# Mutating a helical minibinder against a Serratia acetyltransferase

The site on this putative acetyltransferase from Serratia ficaria posed a problem of mixed chemistry. Acidic, polar and nonpolar side chains lay close together on helices and nearby loops and strands, so a binder had to cover greasy surface while accommodating charges and hydrogen-bonding groups.

Target sequence: MNNSILFRQLDEDDADDFLAFRLSALQNAPEAFGMLYQEELARSRQDTANRLKNRLVVGAYQHDSLVGTVGFNQGETAKTRHKGYIWGLYVSDKHRGLGIGERLITELLARLDPQVVQITLSVVKENRSAISLYQRVGFTCYGEEPRALKNTDGYSDEVLMYRLI

Starting design, a 64-residue minibinder: SISPEELRARRRGARRKVIEAAERYREHVARTDGKSPADKAWFEENHPEMVRLLAEYDELNAMN

Backbone model:
Amino acid sequence: MNNSILFRQLDEDDADDFLAFRLSALQNAPEAFGMLYQEELARSRQDTANRLKNRLVVGAYQHDSLVGTVGFNQGETAKTRHKGYIWGLYVSDKHRGLGIGERLITELLARLDPQVVQITLSVVKENRSAISLYQRVGFTCYGEEPRALKNTDGYSDEVLMYRLI
Amino acid sequence: SISPEELRARRRGARRKVIEAAERYREHVARTDGKSPADKAWFEENHPEMVRLLAEYDELNAMN
């Protein structure tokens, strides 16, 4: 009962849930994302629904509330379909520290196209908890991207991480 | 105390308000280029309501 976090893939019928959750995430933790709040705000409901229809997005639900998400974009060409990247890992503030972020990653990995053998991601260098989470689930740092994101007060460097499957 | 059904309804309502506010923003931006002084003034006038709606959304989703 109190362990009832349900993990499932989101589809186009979840577009309103996903959009509202994404707007909350960008408002609460803007430094953690490459997308600006206003850019997501301008995205239509239909564009959001199309993203959910065509991409792998896993959501974590407590009862009827979306409390965490993670997305995956697979390469779309013959030479790149064996790989992809993780984006948008976020767990709502009050649900952190419960292992939901790690579960989102493992649930996403279980749902990948079987031909995927390489996964990459980037994460702001100062976000030590996210880096540690990714390391616990098998990711390895392979580089840094200086000035990867432009912010109001300057730039953020990112750590580049990968996992082979 | 709030029944599970009532809490679900309040969560749906809070989500709907966020979505409707976002749609008003999109409709404004679609009518204009989004960059004029008037467009920026419109955003500044309307953004605080979005912040309040998101805070209510977060609060209801944190209840269990």

All structures and outcomes here came from computational prediction and may not reflect real binding.

The binder's first helix initially lay against target D16, D17, A20 and L41 to S44, while its second met target S24, Q27, N28 and Y37. Below, target residues are always labelled as such, and all others belong to the binder.

## N46H and V51T

The predicted binding call for N46H with V51T was no change. Both sat in the second helix. Position 46 made no lasting contact with either side chain. V51 had only grazed target Q27, whereas threonine, similar in shape but carrying a hydroxyl, hydrogen-bonded to it. The new bond brought no evident benefit, and the starting design was kept.

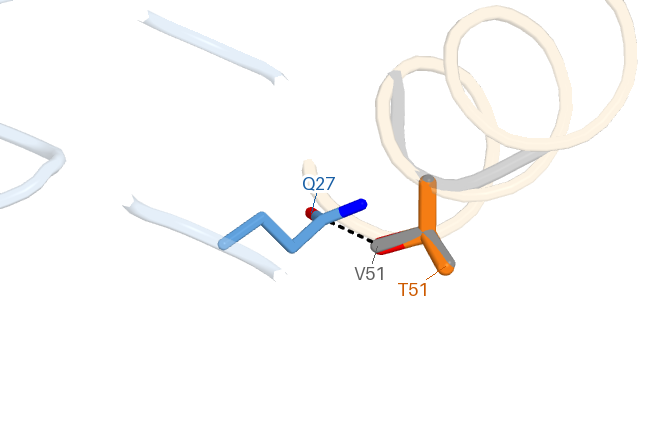
V51T beside target Q27, with the old side chain gray, the new one orange and target residues blue. In every panel, a dashed line is a polar contact in that particular model; a bond that most other predictions lack is treated as absent in the text.

## I19L, N46H and P48A

The predicted affinity of the I19L, N46H, P48A variant came out ahead of the starting design. In the first helix, L19 covered target D16, L19 and A20 as isoleucine had. H46 now reached target L41, while F43 and H47 left target Q38 and Y37. Position 48 stayed off the interface, though alanine generally suits a helix better than proline. No mutation could be credited alone, and all three were carried forward.

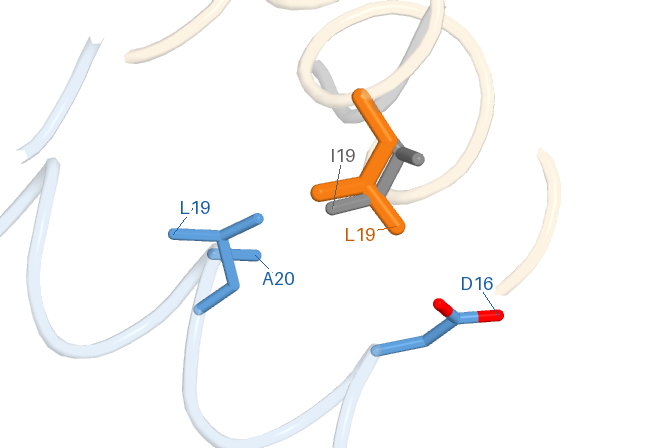
I19L with target D16, L19 and A20.

## D58T

With D58T in place, modelled binding was weaker than for the best design so far. From the second helix, aspartate had hydrogen-bonded to target S24 and N28, but threonine only brushed target S24. Its hydroxyl apparently could not replace the longer-reaching carboxylate, and D58 stayed.

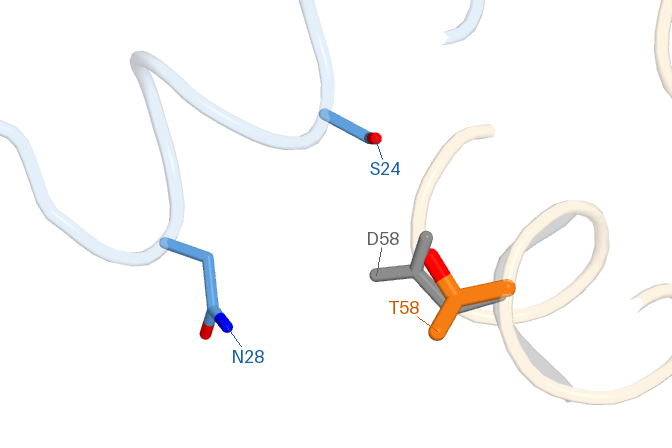
D58T with target S24 and N28.

## Y25K, V51A and L54I

The Y25K, V51A, L54I variant was predicted to be a looser binder and was dropped. Y25, in the first helix, had rested against target L41 and A42. Lysine kept the former, lost the latter and hydrogen-bonded to target Q38. A51 still only skimmed target Q27, and I54 retained leucine's partners, target L23, S24, Q27 and Y37. Losing the aromatic ring may have mattered, but that change was not isolated.

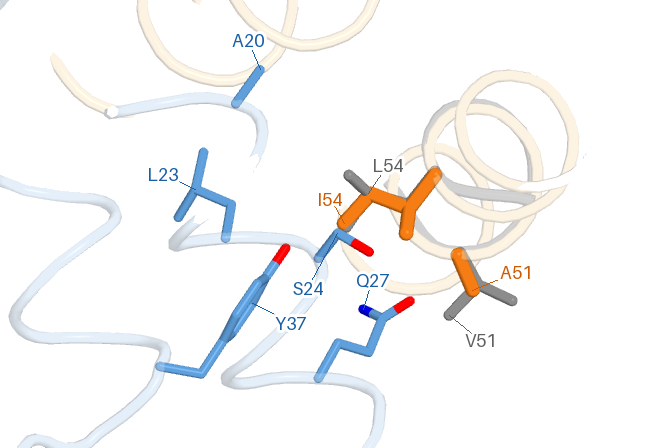
L54I and V51A near target L23, S24, Q27 and Y37.

## R11K and V51T

Owing to R11K and V51T together, the modelled complex strengthened, and both were adopted. K11, in the first helix, preserved arginine's hydrogen bond to target S65. T51 again bonded to target Q27, and the terminal N64 settled against target H63. Since V51T had appeared earlier in a neutral variant, its bond was not clearly the cause.

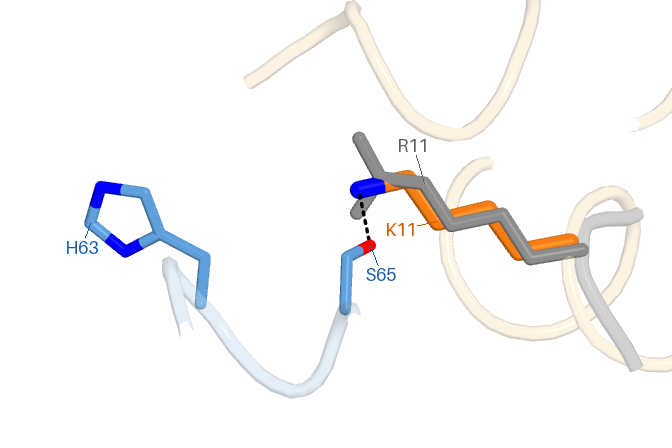
R11K with target H63 and S65.

## L19F

The binder with L19F was predicted to underperform the best design so far by a wide margin. Phenylalanine kept target D16 but exchanged target L19 and A20 for target R45. Across the interface, Y57 lost target S24 and its bond to the backbone of target F21, bonding instead to that of target D17. The ring was probably too bulky for the space leucine filled, and L19 stayed.

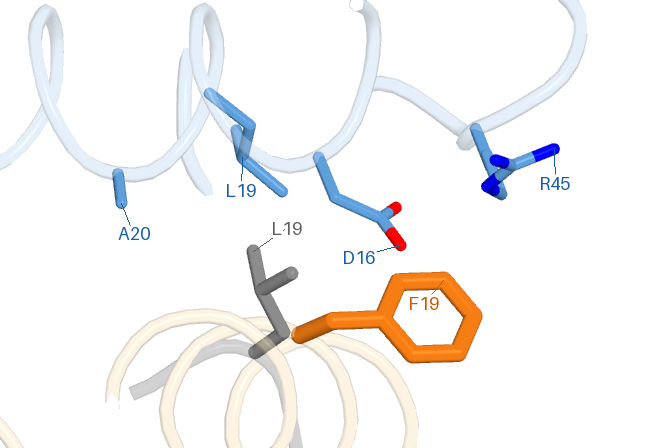
L19F with target D16, L19, A20 and R45.

## V18F and R26I

The computed call for V18F with R26I, both in the first helix, was a large loss. V18 had touched target A20, while R26 had hydrogen-bonded to the backbone of target L41 and R43. The binder shifted, placing F18 against target F33, Y37 and L41, and I26 against target A20, L23 and S24. These new contacts apparently did not compensate for the old arrangement, and neither mutation was kept.

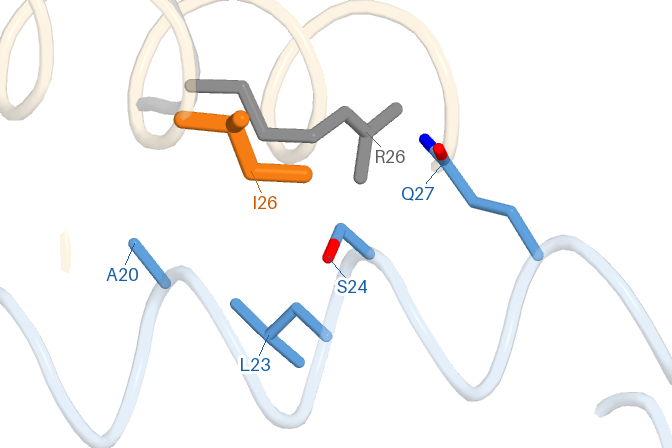
R26I near target A20, L23 and S24, with the old binder laid onto the new pose.

## R15E, V18I and R26Q

In predicted affinity, the R15E, V18I, R26Q variant came out far behind and was discarded. It had no reliable placement, so its contacts could not be read. R15, in the first helix, had formed a salt bridge with target D17. Putting glutamate near that acid while shortening R26 offered a plausible but untested explanation.

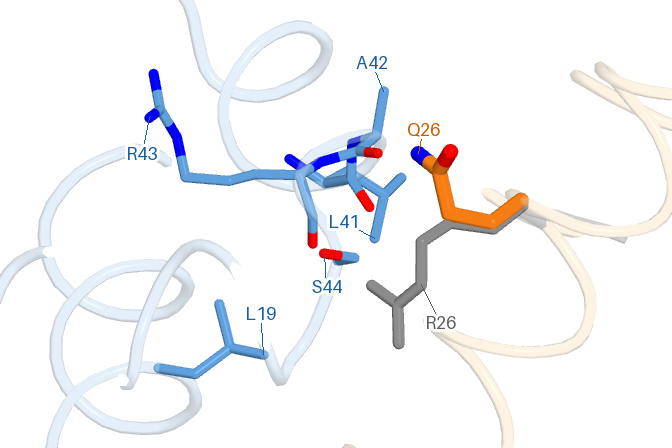
R26Q near target L41 to S44, with the variant laid onto the earlier design's pose.

## R15E, L19Y and R26K

With R15E, L19Y and R26K in place, expected binding was much weaker, and none was retained. In a shifted pose, E15 sat close to the like charge of target D17. Y19 abandoned leucine's partners for target R45, echoing phenylalanine. K26 bonded to the backbone of target R43 but no longer to that of target L41. Repulsion, crowding and the lost bond could all have contributed.

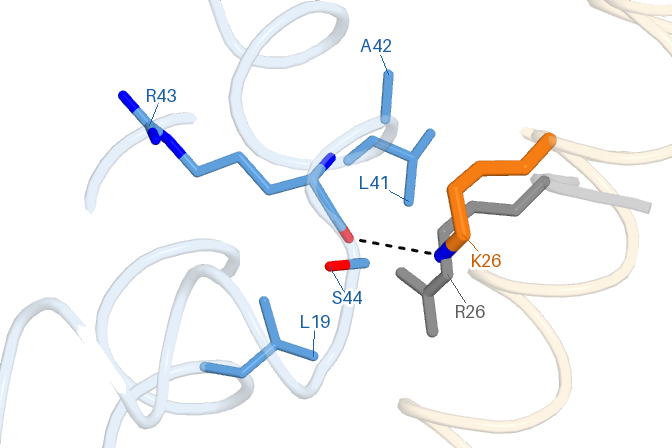
R26K with target L41, A42, R43 and S44.

## A22G and R26K

The A22G, R26K variant was predicted to bind more loosely and was set aside. A22, in the first helix, had lightly touched target L23 and L41, and glycine grazed only the latter. K26 again bonded only to the backbone of target R43, and H46 left target L41. Lysine seemed unable to span the backbone as arginine's guanidinium did, although glycine may also have loosened the helix.

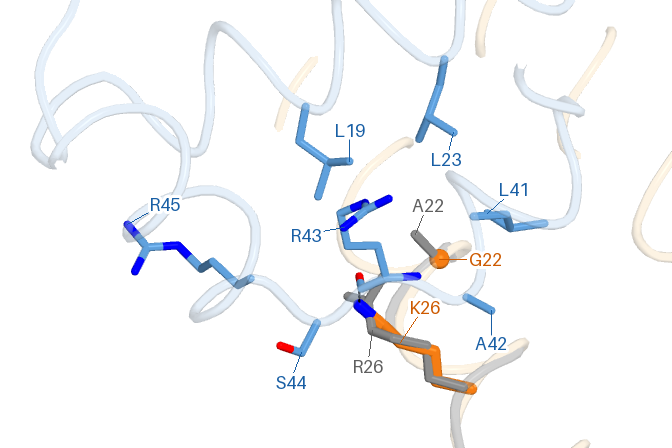
R26K and A22G near target L23 and L41 to S44.

## R26A and H46W

Owing to R26A and H46W, the computed complex weakened, and both were dropped. Alanine gave up arginine's backbone bonds and hardly reached target L41, while Y25 lost target A42. W46 leaned on target L41 as histidine had. New bonds from N61 and N64 to target S65 and H63, respectively, apparently fell short of making up the loss.

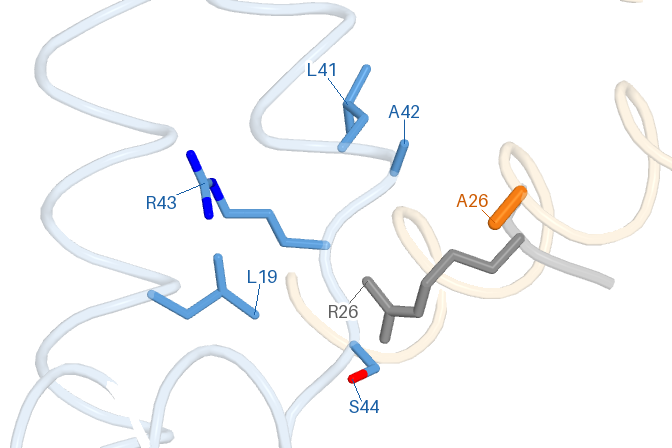
R26A with target L41, A42, R43 and S44.

## V18Y, L19K and R26M

The binder with V18Y, L19K and R26M was predicted to fall far short of the best design so far. No dependable pose emerged to explain why. The discarded mutations had added bulk at a position facing target A20, put a charge where leucine met nonpolar surface, and removed R26's hydrogen-bond donors.

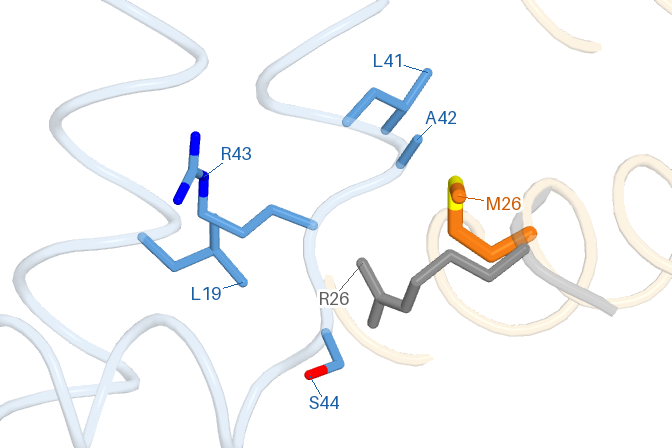
R26M near target L41 to S44, with the variant laid onto the earlier design's pose.

## R15Y

The predicted call for R15Y was a large loss, so it was not adopted. Tyrosine still touched target D16 and A20 but traded the salt bridge with target D17 for a bond to its backbone. L19 lost target A20. The ring may have fitted poorly here, though the contacts did not settle the cause.

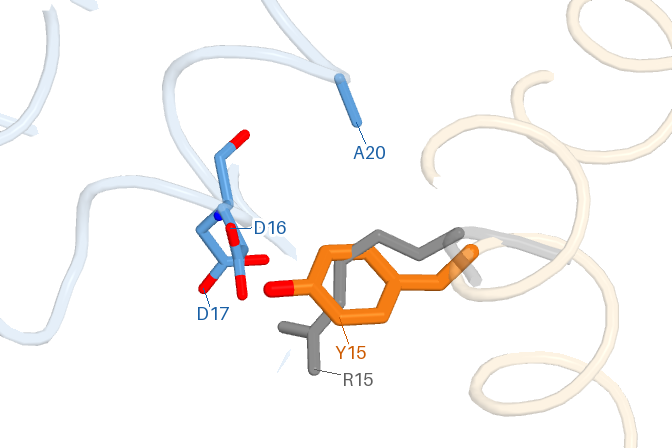
R15Y with target D16, D17 and A20.

## M50R

The modelled affinity of the M50R variant came out far behind. From the second helix, methionine had lain against target Y37, whereas arginine moved to target L41. Despite a new bond from N64 to target H63, the result suggested that the aromatic ring was better covered by an uncharged side chain. M50 stayed.

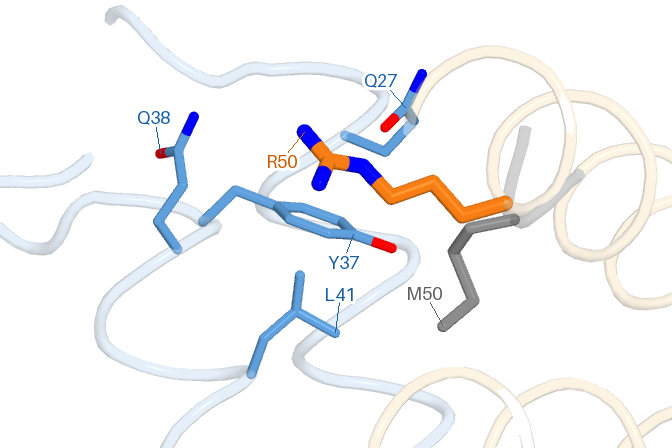
M50R near target Q27, Y37, Q38 and L41.

## R15I

With R15I in place, predicted binding was stronger, and the mutation was carried forward. Isoleucine kept the contacts with target D16 and A20, while R12 took over the salt bridge to target D17. R26 gained contact with target R43, and N61's backbone bonded to target S65.

Position 15 therefore did not seem to need a charge, and a compact aliphatic group may have fitted better than tyrosine. L19 lost target A20 here too, so that loss alone could not explain the R15Y result.

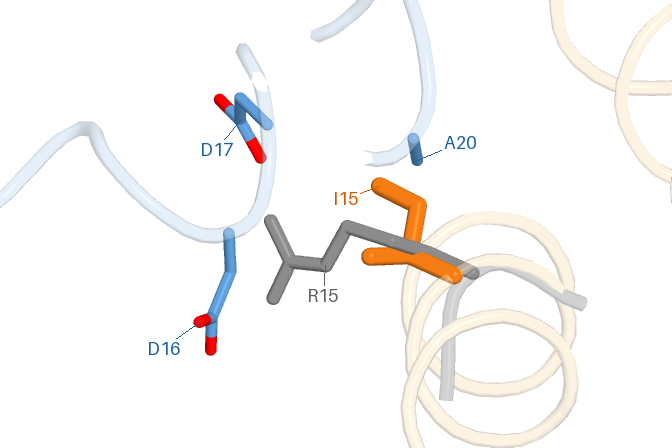
R15I with target D16, D17 and A20.

## Y25W, M50K and A62T

The Y25W, M50K, A62T variant was predicted to be a far looser binder and was dropped. W25 kept target L41 but swapped target A42 for target Q38. K50 stayed against target Y37 and bonded to target Q27, while T51 lost its own bond there. T62, late in the second helix, touched target K94 as alanine had. Another charge at position 50 was a plausible culprit, though not separable from the other mutations.

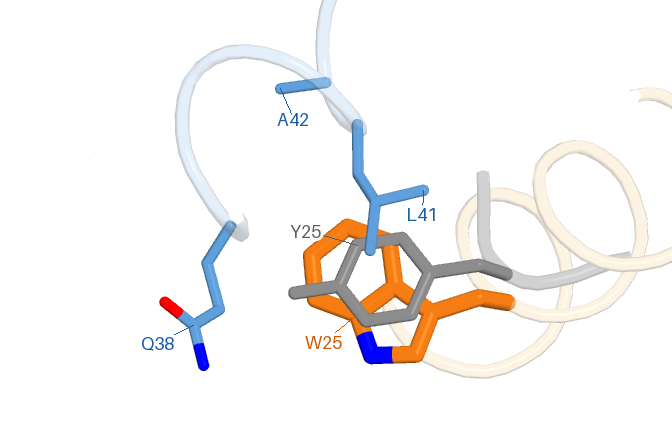
Y25W with target Q38, L41 and A42.

## What the predictions favored

The best design overall carried R11K, R15I, I19L, N46H, P48A and V51T. It had a confidently modelled interface and was predicted to bind far better than the starting design.

Final sequence: SISPEELRARKRGAIRKVLEAAERYREHVARTDGKSPADKAWFEEHHAEMTRLLAEYDELNAMN

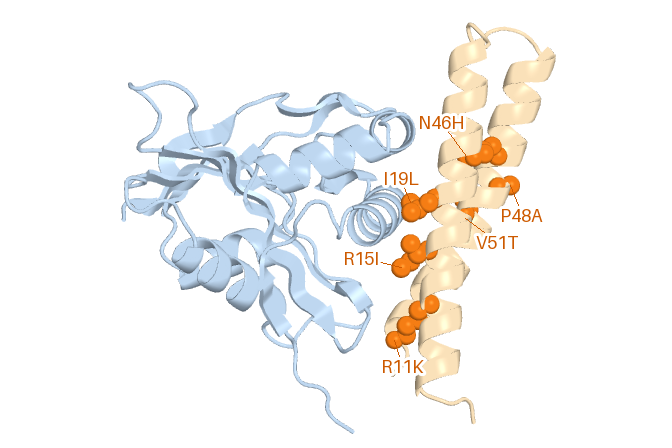
The final complex, with the target pale blue, the binder pale orange and side chains that differ from the start as orange spheres.

On the first helix, the predictions favored modest aliphatic side chains, I15, V18 and L19, over the patch formed by target D16, L19 and A20. Basic R8 and R12 met target D64 and D17. Y25 covered target L41 and A42, while R26 bonded to the neighboring backbone. Every variant replacing Y25 or R26 fared worse, though always with other mutations present.

On the second helix, they favored uncharged M50 against target Y37 and the D58 carboxylate at target S24 and N28. L54 and Y57 covered the helix bearing target A20 to Q27, with polar contacts from T51 to target Q27 and from N61 to target S65.

The clearest things to avoid were aromatic rings at positions 15 and 19, arginine at 50 and threonine at 58. With less certainty, the predictions also disfavored an acid facing target D17, a ring at position 18 and lysine at 50.